Researcher: The target is CD44, with this sequence: MTGSMVTDKRLKDLNITCRYGGVFHVEKNGRYSISRTEAADLCKAFNSTLPTMAQMEKALSIGFETCRYGFIEGHVVIPRIHPNSICAANNTGVYILTSNTSQYDTYCFNASAPPEEDCTSVTQLPNAFEGPITIMT

The starting antibody Fv is: VH: QVQLQESGPGLVAPSQSLSITCTVSGFSLTYHPVNWVRQPPGKGLEWLGMIWSDGDTYYNSALKSRLSISKDNSKSQVFLKMNSLHTDDTARYYCAREGGVATAYWGQGTTLTVSS VL: DIVLTQSPASLSASVGETVTITCRASGNVKKFLAWYQQKQGKSPQLLVYYADLLGDGVPSRFSGSGSGTQYSLKINSLQPEDFGSYYCQHNYAYRATFGGGTKLEIK

Here is the predicted structure of the unmutated complex.
Amino acid sequence: MTGSMVTDKRLKDLNITCRYGGVFHVEKNGRYSISRTEAADLCKAFNSTLPTMAQMEKALSIGFETCRYGFIEGHVVIPRIHPNSICAANNTGVYILTSNTSQYDTYCFNASAPPEEDCTSVTQLPNAFEGPITIMT
Amino acid sequence: QVQLQESGPGLVAPSQSLSITCTVSGFSLTYHPVNWVRQPPGKGLEWLGMIWSDGDTYYNSALKSRLSISKDNSKSQVFLKMNSLHTDDTARYYCAREGGVATAYWGQGTTLTVSS
Amino acid sequence: DIVLTQSPASLSASVGETVTITCRASGNVKKFLAWYQQKQGKSPQLLVYYADLLGDGVPSRFSGSGSGTQYSLKINSLQPEDFGSYYCQHNYAYRATFGGGTKLEIK
Repeated sequence: MTGSMVTDKRLKDLNITCRYGGVFHVEKNGRYSISRTEAADLCKAFNSTLPTMAQMEKALSIGFETCRYGFIEGHVVIPRIHPNSICAANNTGVYILTSNTSQYDTYCFNASAPPEEDCTSVTQLPNAFEGPITIMT
Repeated sequence: QVQLQESGPGLVAPSQSLSITCTVSGFSLTYHPVNWVRQPPGKGLEWLGMIWSDGDTYYNSALKSRLSISKDNSKSQVFLKMNSLHTDDTARYYCAREGGVATAYWGQGTTLTVSS
Repeated sequence: DIVLTQSPASLSASVGETVTITCRASGNVKKFLAWYQQKQGKSPQLLVYYADLLGDGVPSRFSGSGSGTQYSLKINSLQPEDFGSYYCQHNYAYRATFGGGTKLEIK
């Protein structure tokens, strides 16, 4: 493979979740590696925006939880349903990280997504990305 | 310490309107939805509606045409308005904090009596 | 709107007995089902949320279970302070409704 197209955004691996009321989690390369500026751009590539707090709260209310810090509009959060000592220190709800230093995962909101849980494959990634997309549930 | 306190008129004539205020402390309305629930004397709990952190509202379908919920984030107040009151609207009215997973904090409630 | 059918409407039991209250939903509430205890003249108090998670400070003799449309609250080793009314409530998908309630009386 001779992939030398510098004009393309290059991604290796994106892992995304099911969408819950349009909200989903995006992890780049299996680790916390997204800056806030990159997060907004990454969501745009999914025809999405950073979620508001209200959109995240609504996603939580229909079943969305992760164990990963990620950006939303104005905050870094983890949505939690089950208390777990290694996920937001046993907190539940949309847990807000009070110390906010550098790189995390991101959350995205697609206003065109189905209104509840959508665990279908994402097959329409914009051409700005070349890596495989994995939907993790 | 999370607290919610309802205040309202106590007694209202039929066909008039209800306005109840929920004053909250110990949390921000920008992060937490608030529910309204009522309980007629000797009867069960009835959900009226809720307001989300962004101001979106959802209502009990049977009462939607008569209900309006609003808030003022800066005053830490949530407002319930109900039009065209009937004697059947006589009840204790509660506000309660909704999180994503639990409604653990309730006000003491305020009693509304609808009578001529 | 989802209707919750709660049963029994009333129940008498002795201290030390185990009781079960059921709640049937007219649609799938995805475990977004809570249980409340209400003493006469008081506000409701959360016992169980997300079908089977205990609220803060709730004694372990309370437990919830269920999924889909069928849910239950179990009280093991009933204590004198457990009498009162019990309500199920769903809060799935931006709406809520309550069951009709169960009055628990101690013999």

Where do they meet?

Modeller: Every structure and binding change here is a computed prediction, not an observation. H: and L: mark the antibody's heavy and light chains, each numbered sequentially, and unprefixed residues are CD44's. The heavy chain meets helix residues M53, A54, E57 and K58 and strand residues H75 and I96. The light chain covers S61 to G63 and the loop from I81 to P83. Each trial is compared with the reference, the best design so far.

Researcher: The first trial is L:D52N/L:Y94F. L:D52 has no steady contact, while L:Y94 lies against K58 and I62. True or false: this outperforms the reference?

Modeller: False, the two are predicted to tie, so the reference stays. L:N52 makes no steady contact either, and L:F94 keeps K58 but loses I62. The tyrosine's hydroxyl seems dispensable.

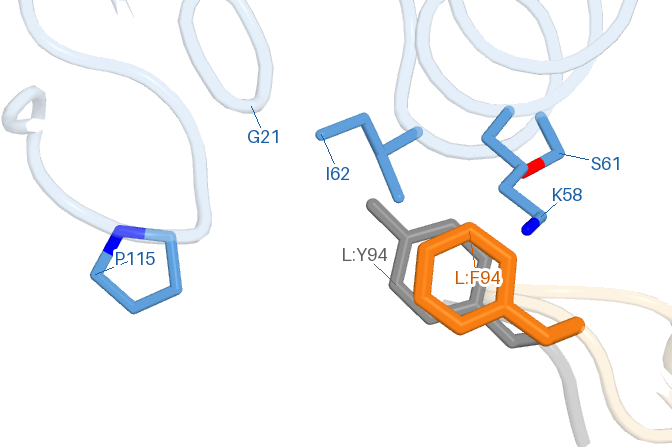
L:Y94F near K58 and I62, with the old side chain gray, the new one orange and the target's residues blue. These views use one predicted model apiece and draw its polar contacts as dashes; the discussion ignores those that don't recur across predictions.

Researcher: Take H:T30V/H:Y31M/H:P33E/L:Y50E. H:T30 grazes M53 and H:P33 grazes E57. H:Y31 rests on M53, H75 and I96, and L:Y50 on I81 and H82. What happens to the bound state?

Modeller: It is predicted to be greatly destabilised, with no reliable placement of the antibody. An acid near E57 and another replacing a packed ring are plausible liabilities, but the mutations cannot be separated.

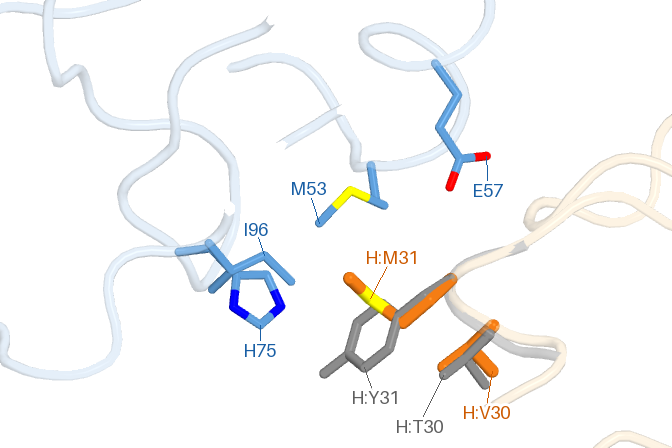
H:Y31M/H:T30V laid onto the reference pose, with M53, E57, H75 and I96.

Researcher: H:Y31N/H:W52F/H:T57A/L:Y94L changes H:Y31 and L:Y94 again, along with H:W52, which lies against E57 and K58, and H:T57, which has no steady contact. How would you characterise the outcome?

Modeller: Severely impaired binding is predicted, and the pose is uncertain. A small polar asparagine may suit the greasy M53 and I96 poorly, though no single mutation can be blamed.

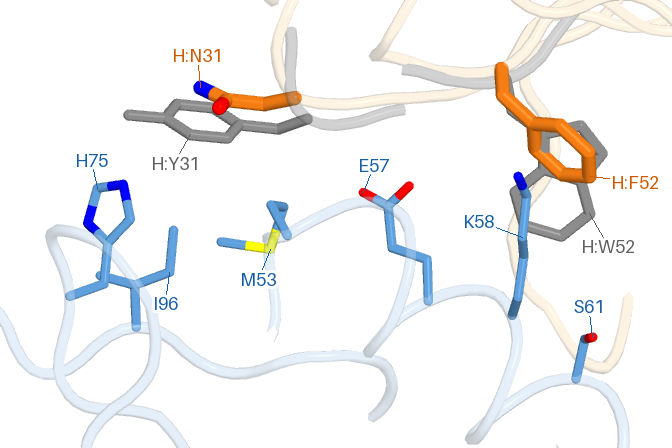
H:Y31N/H:W52F laid onto the reference pose, with M53, E57, K58, H75 and I96.

Researcher: In H:Y58A/L:Y50P, H:Y58 only brushes K58, and L:Y50 is the ring on I81 and H82. Before I order it, is it better or worse?

Modeller: Much worse in the prediction, with no dependable pose. Two aromatic surfaces go at once, and proline may also distort CDR-L2.

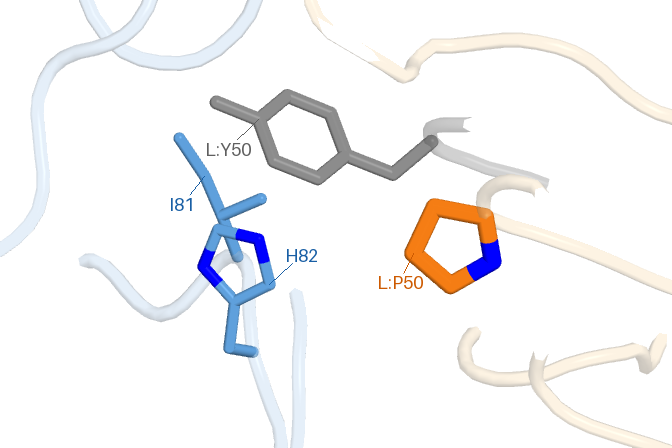
L:Y50P with I81 and H82.

Researcher: Consider H:Y31L/L:D52N/L:L53W/L:Y94Q. L:L53 sits on H82 and P83, and the others start as before. Upgrade or downgrade?

Modeller: A predicted upgrade, and all four mutations enter the reference. H:L31 retains M53, H75 and I96, while L:N52 has no steady contact. L:W53 keeps only P83, and L:Q94 only K58. L:F32 now reaches I81, and framework residue L:Y49 reaches P83. Better packing around that loop may help, but no mutation is isolated.

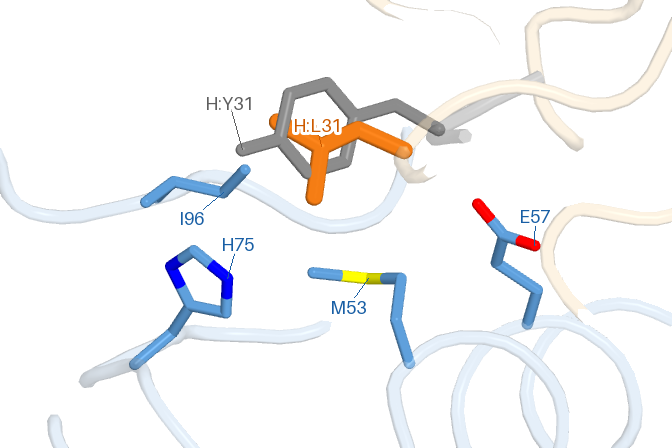
H:Y31L with M53, E57, H75 and I96.

Researcher: Now H:L31Y/H:H32W/L:F32L/L:Y92N. H:L31 has those three partners, and H:H32 skims E57. L:F32 spans S61, I62, G63 and I81, and L:Y92 rests on I62. True or false: this beats the reference?

Modeller: False, it is predicted to fall far short. The pose shifts, H:Y31 misses I96, and H:W32 still only skims E57. L:L32 keeps just I62, which L:N92 hardly reaches. The H:D54 salt bridge to K58 goes, as does packing by H:P33 on E57 and L:Y49 on P83. Losing both rings around I62 may loosen the fit.

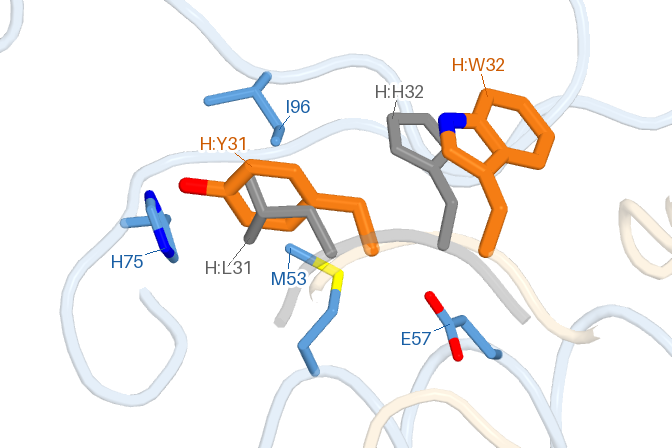
H:L31Y/H:H32W with M53, E57, H75 and I96.

Researcher: H:W52F alone replaces the tryptophan lying on E57 and K58. How does that affect the bound state?

Modeller: It is strongly destabilised in the model. The antibody shifts, putting H:F52 on the target's R31 and Y32, while H:L31 loses M53 and L:F32 loses I62. With these neighbours, the smaller ring apparently cannot hold its place on the helix.

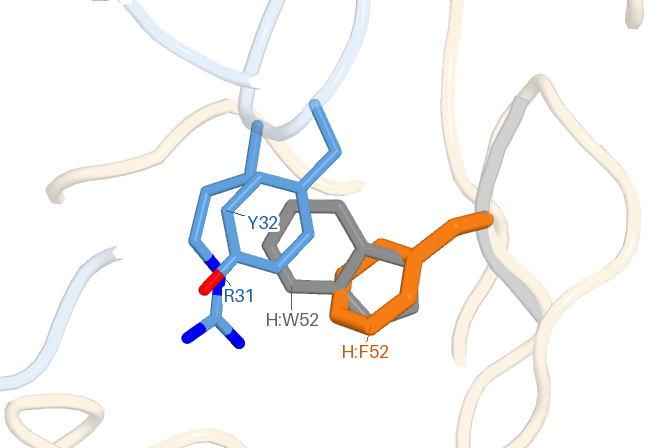
H:W52F with the target's R31 and Y32, the old binder laid onto the new pose.

Researcher: H:G100S changes a CDR-H3 glycine that just brushes L60. Characterise the outcome.

Modeller: Predicted binding is badly impaired. H:S100 has no steady contact. So faint a lost contact hardly explains the drop, but the loop may need glycine's compactness or backbone freedom.

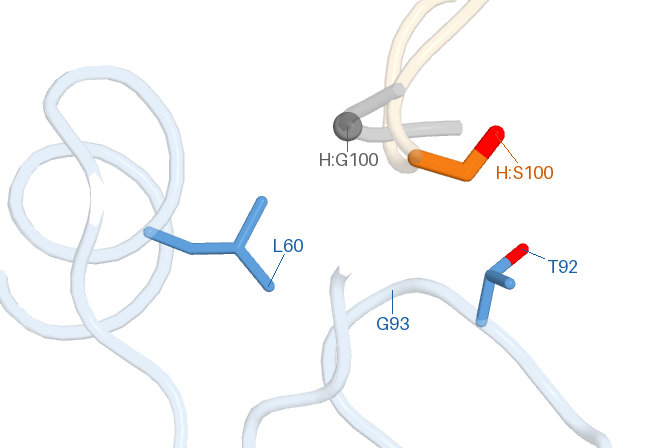
H:G100S with L60, T92 and G93.

Researcher: H:E98K reverses the charge of a CDR-H3 residue with no steady contact. If I order it, should I expect better or worse binding?

Modeller: Better, by prediction, and it joins the reference. H:K98 only grazes S61, which explains little. Replacing an acid with a base probably suits the neighbourhood of the acidic E57.

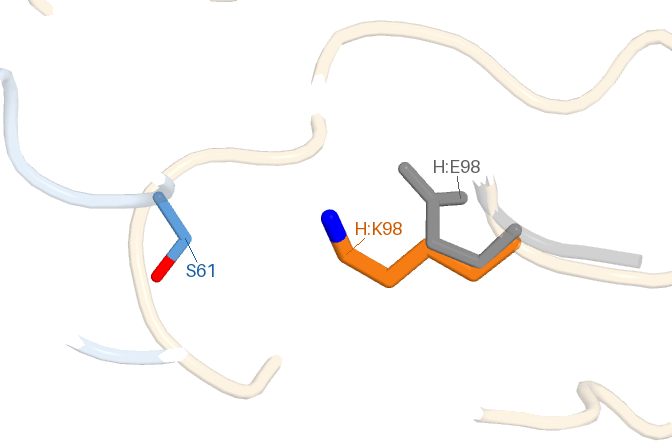
H:E98K with S61.

Researcher: H:S53R replaces a serine that now hydrogen-bonds to the backbone of A54. Is that an upgrade or a downgrade?

Modeller: A large predicted downgrade, without a trustworthy pose. Arginine is probably too bulky for a spot where a short hydroxyl reaches the helix backbone, even with E57 nearby.

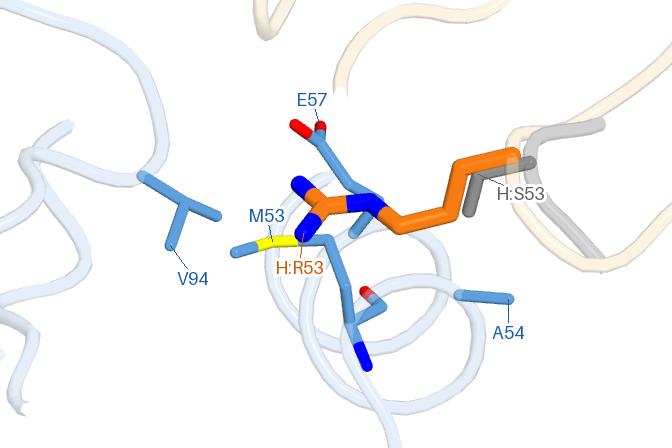
H:S53R laid onto the reference pose, with M53, A54 and E57.

Researcher: Take H:L31Q/L:F32I/L:W53I/L:Q94W. H:L31 covers M53, H75 and I96, L:F32 covers S61 to G63 and I81, L:W53 meets P83, and L:Q94 meets K58. True or false: this outperforms the reference?

Modeller: False, it is predicted to underperform. H:Q31 keeps only I96, and L:I32 merely brushes S61 to G63. L:I53 touches I81, H82 and P83, and L:W94 stays on K58. H:Y58 gains packing on K58 and H:V101 on L60, while L:Y49 loses P83. The gains seemingly cannot offset thinner packing at H:31 and L:32.

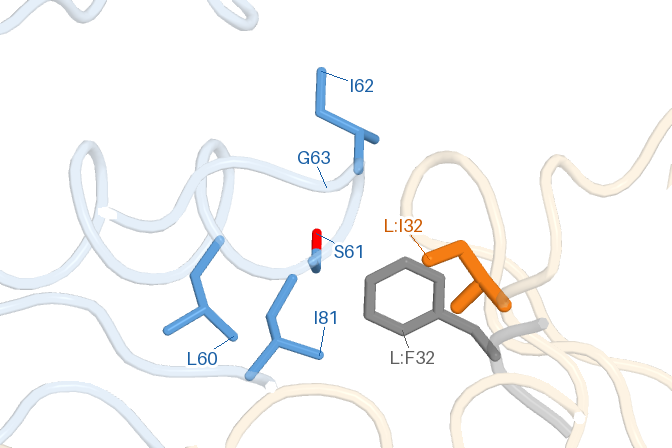
L:F32I with L60, S61, I62, G63 and I81.

Researcher: H:L31V/L:F32S shrinks that same leucine and phenylalanine. What is the impact on the bound state?

Modeller: Heavy destabilisation is predicted. H:V31 keeps M53 and I96 but misses H75, and L:S32 only grazes S61. Both are probably too short to cover their patches, though their shares of the loss are unknown.

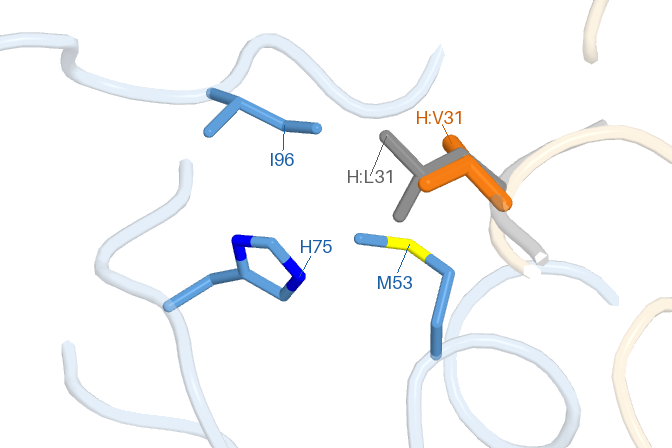
H:L31V with M53, H75 and I96.

Researcher: In H:P33L/H:W52F, H:P33 currently has no steady contact, and H:W52 lies on E57 and K58. How would you characterise this one?

Modeller: Improved binding is predicted, and both mutations enter the reference. H:L33 has no steady contact, but H:F52 fits against A54, E57 and K58. H:Y58 packs against K58, and H:K98 forms a salt bridge with E57. Leucine may reshape the space beside the smaller ring. However, H:K98 was also absent when H:W52F was tried alone, so either neighbour could explain the reversal.

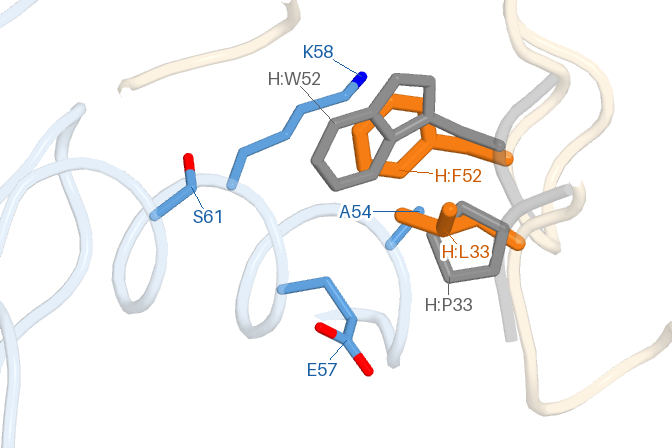
H:W52F/H:P33L with A54, E57, K58 and S61.

Researcher: L:A93T changes an alanine whose backbone makes hydrogen bonds with S61. Would I be ordering a better or a worse binder?

Modeller: Worse, according to the prediction. L:T93 keeps those bonds and adds packing on I62, so the contacts don't explain it. A branched side chain might strain the loop.

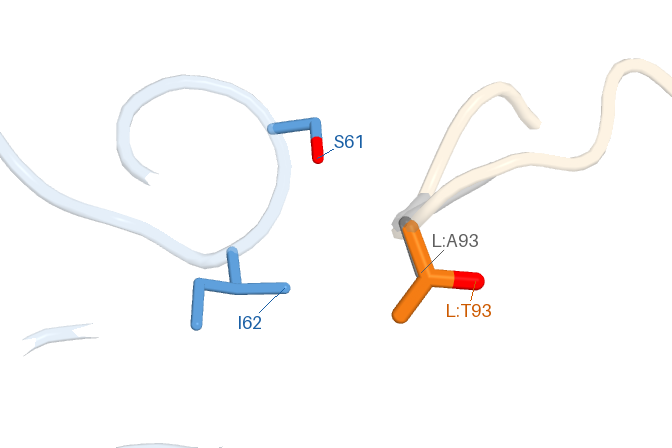
L:A93T with S61 and I62.

Researcher: Which design is best overall?

Modeller: The one carrying H:Y31L/H:P33L/H:W52F/H:E98K/L:D52N/L:L53W/L:Y94Q. It is predicted to bind far better than the start, with a confidently modelled interface. Its sequence is: VH: QVQLQESGPGLVAPSQSLSITCTVSGFSLTLHLVNWVRQPPGKGLEWLGMIFSDGDTYYNSALKSRLSISKDNSKSQVFLKMNSLHTDDTARYYCARKGGVATAYWGQGTTLTVSS VL: DIVLTQSPASLSASVGETVTITCRASGNVKKFLAWYQQKQGKSPQLLVYYANWLGDGVPSRFSGSGSGTQYSLKINSLQPEDFGSYYCQHNYAQRATFGGGTKLEIK

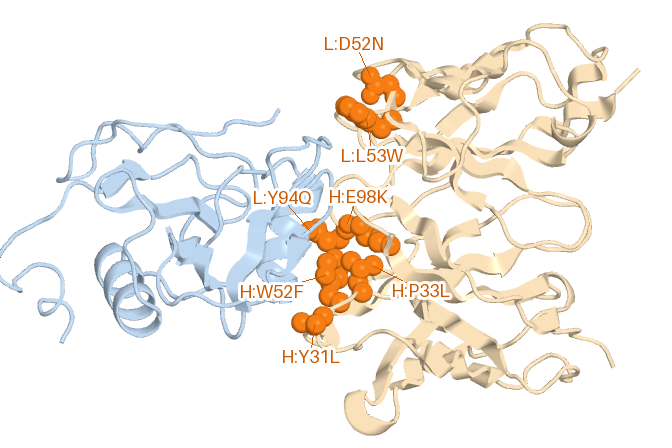
The final complex, with the target pale blue, the binder pale orange and side chains that differ from the start as orange spheres.

Researcher: What does this target want from a binder?

Modeller: The predictions favor hydrophobic cover on two patches: leucine at H:31 over M53, H75 and I96, and phenylalanine at L:32 over S61 to G63 and I81. The favored design also has aromatic rings at L:92 on I62 and at L:49, L:50 and L:53 along the I81 to P83 loop.

On the helix, they favor complementary charges, with H:K98 facing E57 and H:D56 facing K58, which H:Y58 also hydrogen-bonds. H:52 carries a ring, with phenylalanine favored only alongside H:L33 and H:K98. L:94 appears more tolerant.

Keep H:S53, H:G100 and L:A93 small, since enlarging each lowers predicted binding. Be wary of shorter or polar residues at H:31 and L:32, and of removing the L:50 ring, although those changes only appear in combinations.